# Interface edits in a minibinder against arsenate reductase

A glutamate on the C-terminal helix of arsenate reductase marks the site examined here. Although charged, it lies against isoleucine, phenylalanine and histidine side chains from the strands of a 76-residue minibinder.

Target sequence: MITIWHNPRCSKSREALKLLQDAGADLTERRYLDNPPDGTDLRVILAMLGVPAIAMMRVREPLFRELGLSRDDSEEVLIDAMSKHPRLIERPIAFQGKRAVIGRPPETVLELI

Starting binder sequence: QIDYEERTINIGGKKAIAYATLRHRGLTYYLVRLDGKLKLAIEFGGKFFVHPIDDDEDVDFVKALFPNYEKYVENQ

This is the structural model for those sequences.
């Protein structure tokens, strides 16, 4: 069972979903903009990704600057920002078991197959 | 482990020059010259997925795979 944090308005998110479907994966979609991950969800996904919080954020999104965020902010500050503002979360993110990937480029989701 | 042996490969019926190859987590990444342009090709299950290297996100990803990528940008 692969879970994908999906934004249907994002072409890379749609491409990743199609690649996993075409590979015959058993999929669960999370529309994370409608059902935002909380701090616990984010800490779990970051541990699977093996990256600092900044690496899963859309730092070029204007909201990032508008909130006064910095690449140098603490993990707690960045995680809290993502939980309150899911638009800041990079997409798509796919995971299975203890392994997660950010699908950029989209084909990287095939690492889970 | 990056393989820097230059070779010709066939992508979609076209010849491409692969400057570098890297296998990582079940995917094979190629730094290629295709139709005169430097691109990233990704192989899975015998299929090639070709990506342009246009914006800063593309460049950042390609540099993470192939640190010497910029050596090949000006080969026209």
């Amino acid at each position: 069972m692969i879970t994908i944090w999906h934004n249907p308005r994002c072409s890379k998110s749609r491409e990743a979903l199609k690649l996993l479907q075409d590979a015959g994966a058993d999929l669960t979609e999370r529309r994370y903009l409608d059902n935002p991950p909380d701090g616990t969800d984010l800490r779990v996904i970051l541990a699977m990704l093996g990256v600092p919080a900044i690496a899963m954020m859309r730092v070029r999104e204007p909201l990032f600057r508008e909130l006064g965020l910095s690449r140098d902010d603490s993990e707690e500050v960045l995680i809290d920002a993502m939980s309150k503002h899911p638009r800041l979360i990079e997409r798509p993110i796919a995971f299975q078991g203890k392994r997660a990937v950010i699908g950029r480029p989209p084909e990287t989701v095939l690492e889970l197959i | 482990q990056i393989d820097y042996e230059e070779r010709t490969i066939n992508i979609g019926g076209k010849k491409a020059i692969a400057y570098a190859t890297l296998r990582h987590r079940g995917l094979t990444y190629y730094l290629v010259r295709l139709d005169g342009k430097l691109k990233l090709a990704i192989e899975f299950g015998g299929k090639f997925f070709v990506h342009p290297i246009d914006d800063d996100e593309d460049v950042d990803f390609v540099k993470a795979l192939f640190p010497n990528y910029e050596k090949y940008v000006e080969n026209q």

All structures and changes in binding described here are computed, and none is measured experimentally. The glutamate is target E107. Every edit is in the binder, and each step is compared with the parent, the best design up to that point.

## Step 1: L to N at position 27, E to Q at position 57

Strand residue L27 rests on target E111, while helix residue E57 pairs with target R104 near the like-charged E90. Grafting these edits onto the parent loosens its predicted grip, and they are dropped. The variant cannot be placed reliably, so lost packing and lost charge pairing both remain possible causes.

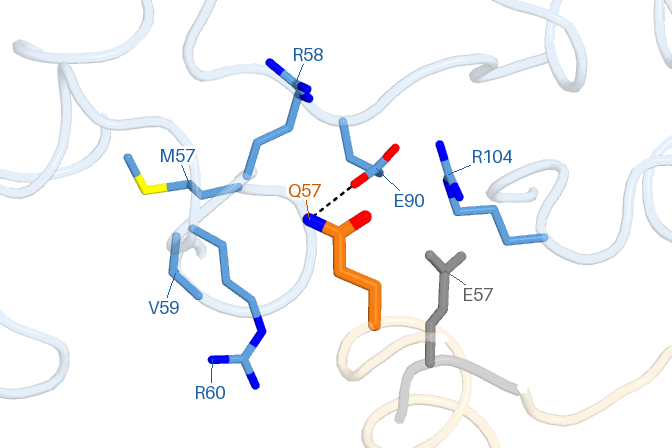
E to Q at position 57 near target R60, E90 and R104, with the old side chain gray, the new one orange and target residues blue. Each close-up shows one of several predicted models, with close polar atoms joined by dashes; the text follows the consensus of the predictions, so the two can differ.

## Step 2: G to R at position 45

Loop residue G45 has no persistent target contact. In the R45 variant, the modelled hold is stronger, and the edit is kept. Arginine only grazes target A23 and I113, so the gain may come from a less flexible loop.

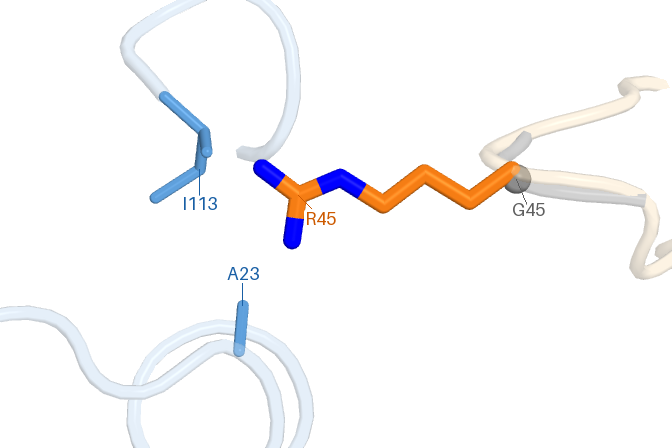
G to R at position 45, with target A23 and I113.

## Step 3: G to P at position 26

G26, in another loop, also lacks a regular partner. Proline here strengthens the predicted interaction and is carried forward. It lies against target L110 and E111, while binder H24 replaces R25 in packing against E111. The ring probably both stiffens the turn and adds nonpolar contact.

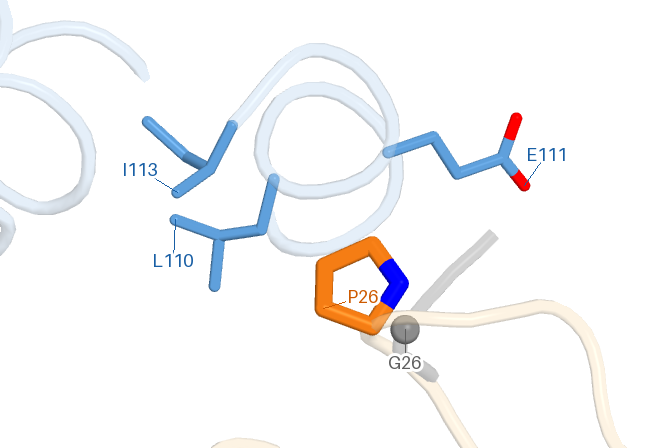
G to P at position 26, with target L110, E111 and I113.

## Step 4: F to Y at position 44

Strand residue F44 contacts target A23, L110 and I113. Predicted affinity for the Y44 variant goes down, so the parent stands. Tyrosine retains only L110, and binder H51 stops packing against target E107. The hydroxyl seems poorly suited to this nonpolar patch.

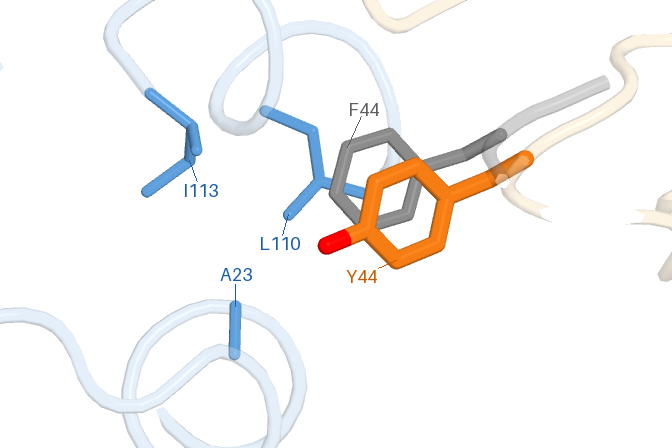
F to Y at position 44, with target A23, L110 and I113.

## Step 5: L to M at position 40

L40, on the same strand, makes no lasting target contact. The computed effect of methionine is an impairment, and leucine stays. M40 merely brushes target P105, which does not explain the loss.

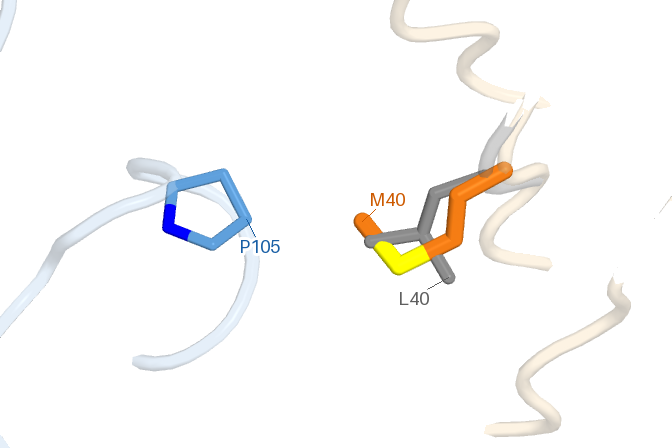
L to M at position 40, with target P105.

## Step 6: H to R at position 51, F to T at position 61

Strand residue H51 touches target P105 and E107, hydrogen-bonding to the latter, and helix residue F61 covers target P105 and T108. Adding both edits improves the parent's predicted grip, and both are kept.

R51 forms salt bridges with target E15 and E107 and packs against P106 and E107, while T61 retains only P105. Binder Y29 gains a hydrogen bond to target T108, and binder D60 a salt bridge to target R60. A long cation plausibly suits the glutamates, but this step alone cannot divide the credit.

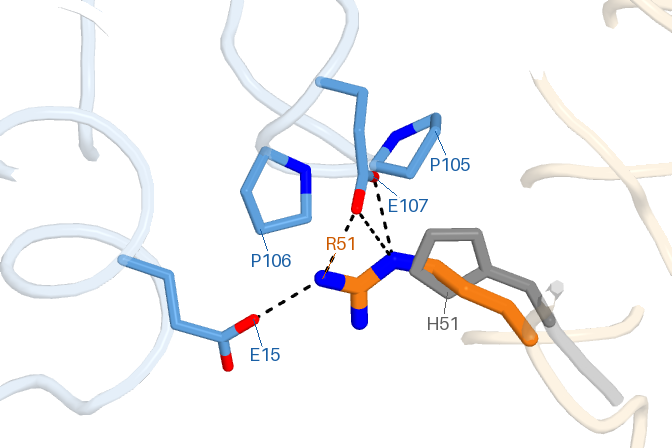
H to R at position 51, with target E15, P105, P106 and E107.

## Step 7: R to V at position 51

R51 links target E15 and E107 in the parent. In the V51 variant, the modelled hold is much weaker, and arginine stays. No dependable binding arrangement emerges, presumably because short, neutral valine cannot engage these carboxylates.

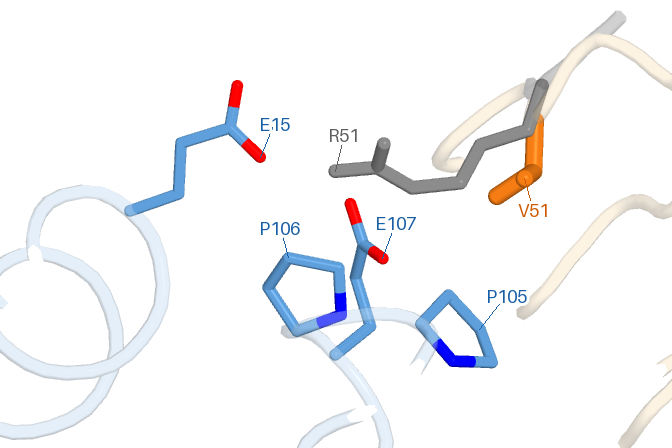
R to V at position 51, with target E15, P105, P106 and E107.

## Step 8: Y to S at position 29, F to T at position 49

On the strands, Y29 hydrogen-bonds to target T108 and E111, and F49 lies against target L19 and E107. Together the edits greatly weaken the predicted interaction and are discarded. S29 loses regular contact, T49 only skims E107, and binder H24, L27 and F44 lose some packing. The smaller side chains probably leave gaps that new salt bridges elsewhere cannot offset, although neither edit is isolated.

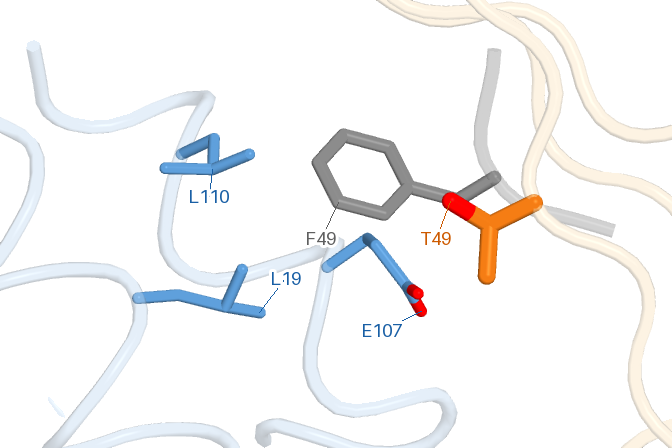
F to T at position 49, with target L19, E107 and L110.

## Step 9: R to M at position 45

Loop residue R45 lightly touches target A23 and I113. Predicted affinity for the M45 variant stays about the same, and the parent is retained. Methionine finds no stable partner, while binder D56 gains a salt bridge to target R60. Positive charge therefore seems dispensable here, consistent with a benefit from simply replacing glycine.

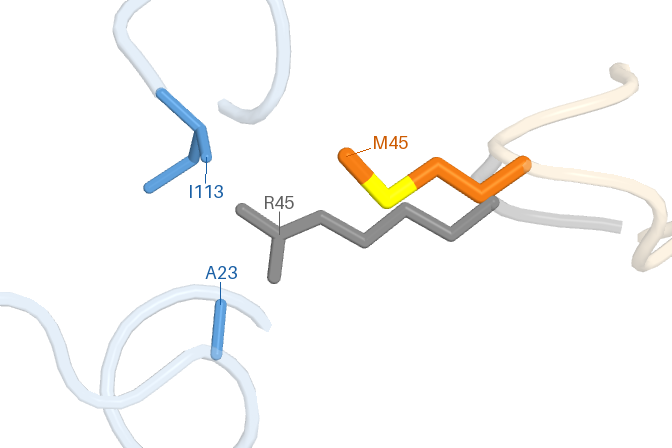
R to M at position 45, with target A23 and I113.

## Step 10: H to W at position 24

Strand residue H24 sits against target E111. For tryptophan, the prediction is a large impairment, so histidine remains. W24 still packs against E111 and adds a hydrogen bond to it, leaving the loss unexplained by contacts. Its bulk may be hard to accommodate.

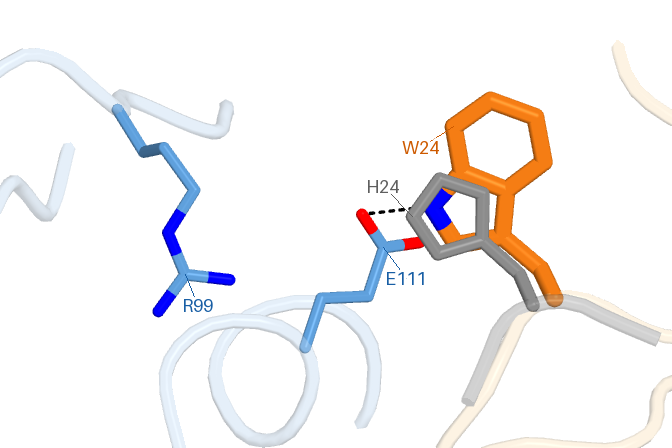
H to W at position 24, with target R99 and E111.

## Step 11: I to H at position 42

Strand residue I42 packs against target E107. Grafting histidine onto the parent sharply loosens its modelled grip, and the edit is dropped. The variant's placement is uncertain. A polar ring may fit poorly where a branched aliphatic side chain meets the glutamate.

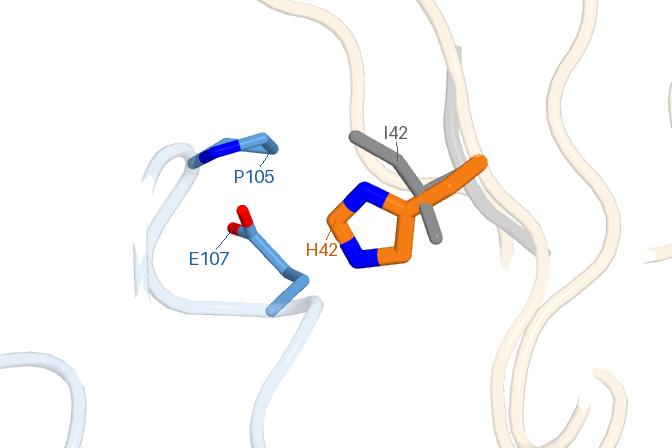
I to H at position 42, superimposed on the parent's pose, with target P105 and E107.

## Step 12: R to A at position 51

Besides bridging target E15 and E107, R51 lies along target P106. In the A51 variant, the predicted hold is far weaker, and the parent stands. As with valine, the complex is poorly defined, which suggests that this position needs reach and polar bonding.

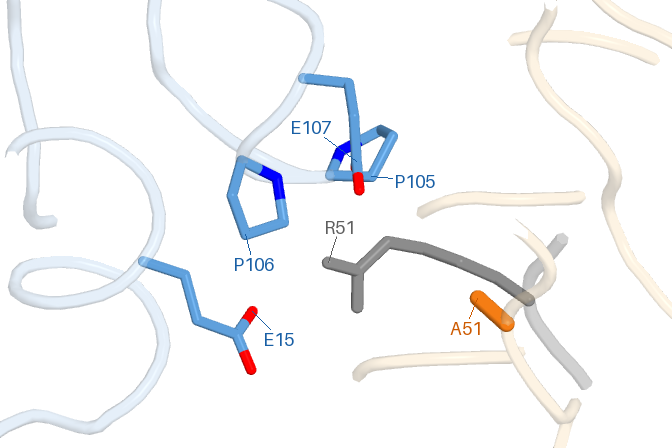
R to A at position 51, with target E15, P105, P106 and E107.

## Step 13: D to G at position 60

Helix residue D60 forms a salt bridge with target R60. Glycine weakens the computed interaction and is not kept. The bridge disappears, as does the hydrogen bond from binder Y29 to target T108. Lost charge, a less stable helix or both may be responsible.

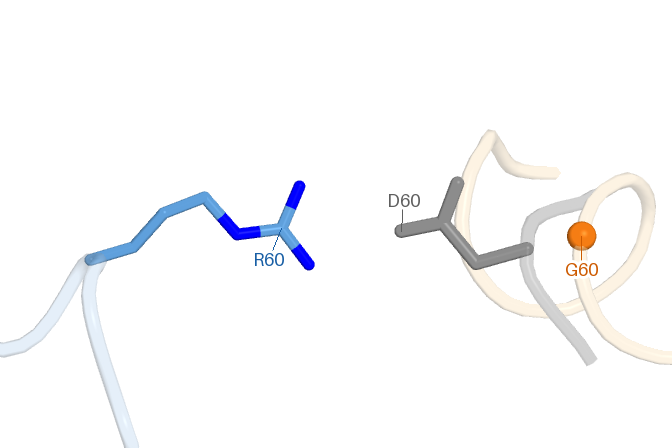
D to G at binder position 60, with target R60.

## Step 14: P to Y at position 26, L to R at position 27

Loop residue P26 and strand residue L27 both contact target L110 and E111, and L27 also reaches T108. Predicted affinity for this variant falls steeply, and neither edit is retained. No reliable pose is available to interpret. The turn's shape or its nonpolar packing may be disrupted, but the edits cannot be judged separately.

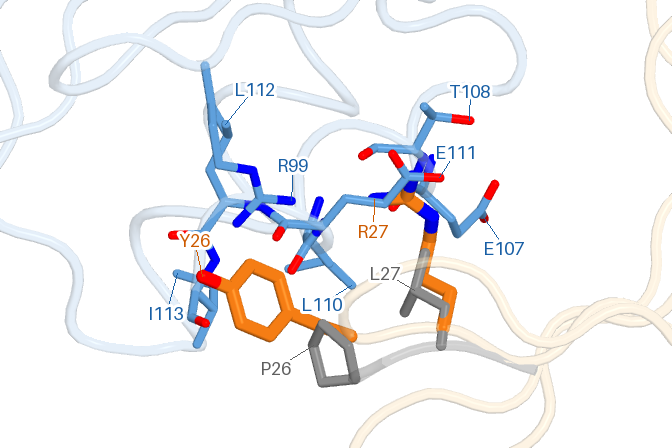
P to Y at position 26 and L to R at position 27, superimposed on the parent's pose, with target T108, L110 and E111.

## Step 15: F to Y at position 49

Strand residue F49 rests on target L19 and E107. Tyrosine is a probable wash for predicted binding, so phenylalanine stays. Y49 keeps the same partners, suggesting that the ring supplies the contact and the hydroxyl is tolerated.

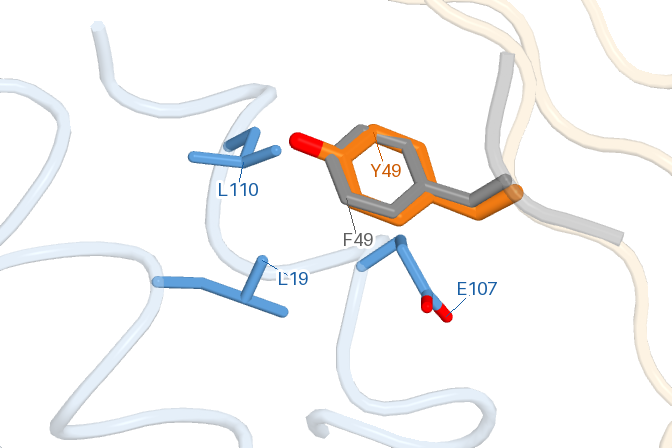
F to Y at position 49, with target L19, E107 and L110.

## Step 16: T to F at position 61

Helix residue T61 touches only target P105. Restoring phenylalanine improves the parent's predicted grip, and the edit is kept. F61 spans target P105 and T108, probably covering them more fully. Binder H24 gains a hydrogen bond to target E111, R45 one to the backbone of target A23, and F44 again meets A23. Binder Y29 and D60 lose their links to target T108 and R60, respectively. This reversal points to R51 as the source of the gain in step 6.

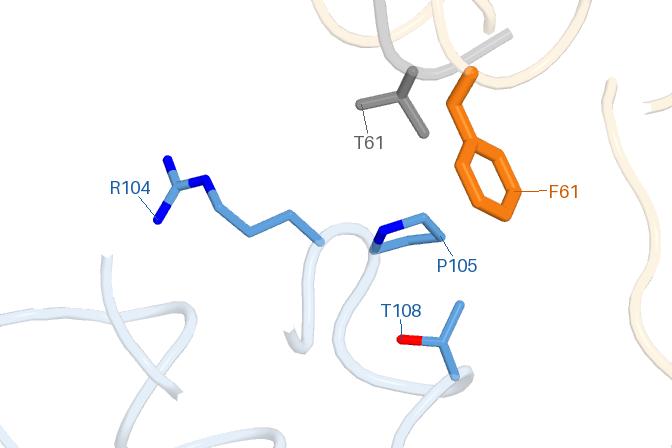
T to F at position 61, with target R104, P105 and T108.

## The resulting design

The step 16 variant is the best of the series, with far better predicted binding than the start. It carries G to P at position 26, G to R at position 45 and H to R at position 51.

Final binder sequence: QIDYEERTINIGGKKAIAYATLRHRPLTYYLVRLDGKLKLAIEFRGKFFVRPIDDDEDVDFVKALFPNYEKYVENQ

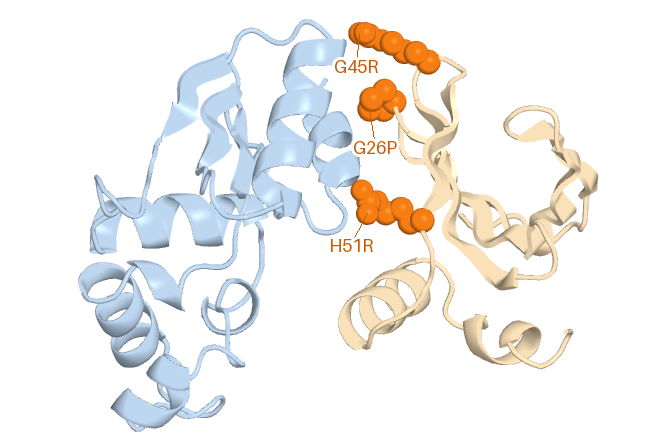
The final complex, with the target pale blue, the binder pale orange and side chains that differ from the start as orange spheres.

## What the predictions favor

Around target E107, the predictions favor arginine at binder position 51, which also reaches target E15, and aliphatic isoleucine at position 42. Aromatic rings suit the surrounding surface: phenylalanine at 44 for target A23, L110 and I113, phenylalanine or tyrosine at 49 for target L19, and phenylalanine at 61 for target P105 and T108.

Around target E111, they favor binder H24 and P26, along with L27 and Y29, whose roles rest only on paired edits. Position 45 accepts arginine or methionine. Acidic residues on the binder helix complement target K12, R60 and R104, although the pairings shift between variants.

The substitutions to avoid most are small nonpolar residues at 51, histidine at 42, tryptophan at 24, the joint shortening of 29 and 49, and tyrosine at 26 combined with arginine at 27. Tyrosine at 44, methionine at 40, glycine at 60, threonine at 61, and asparagine at 27 combined with glutamine at 57 also reduce predicted binding.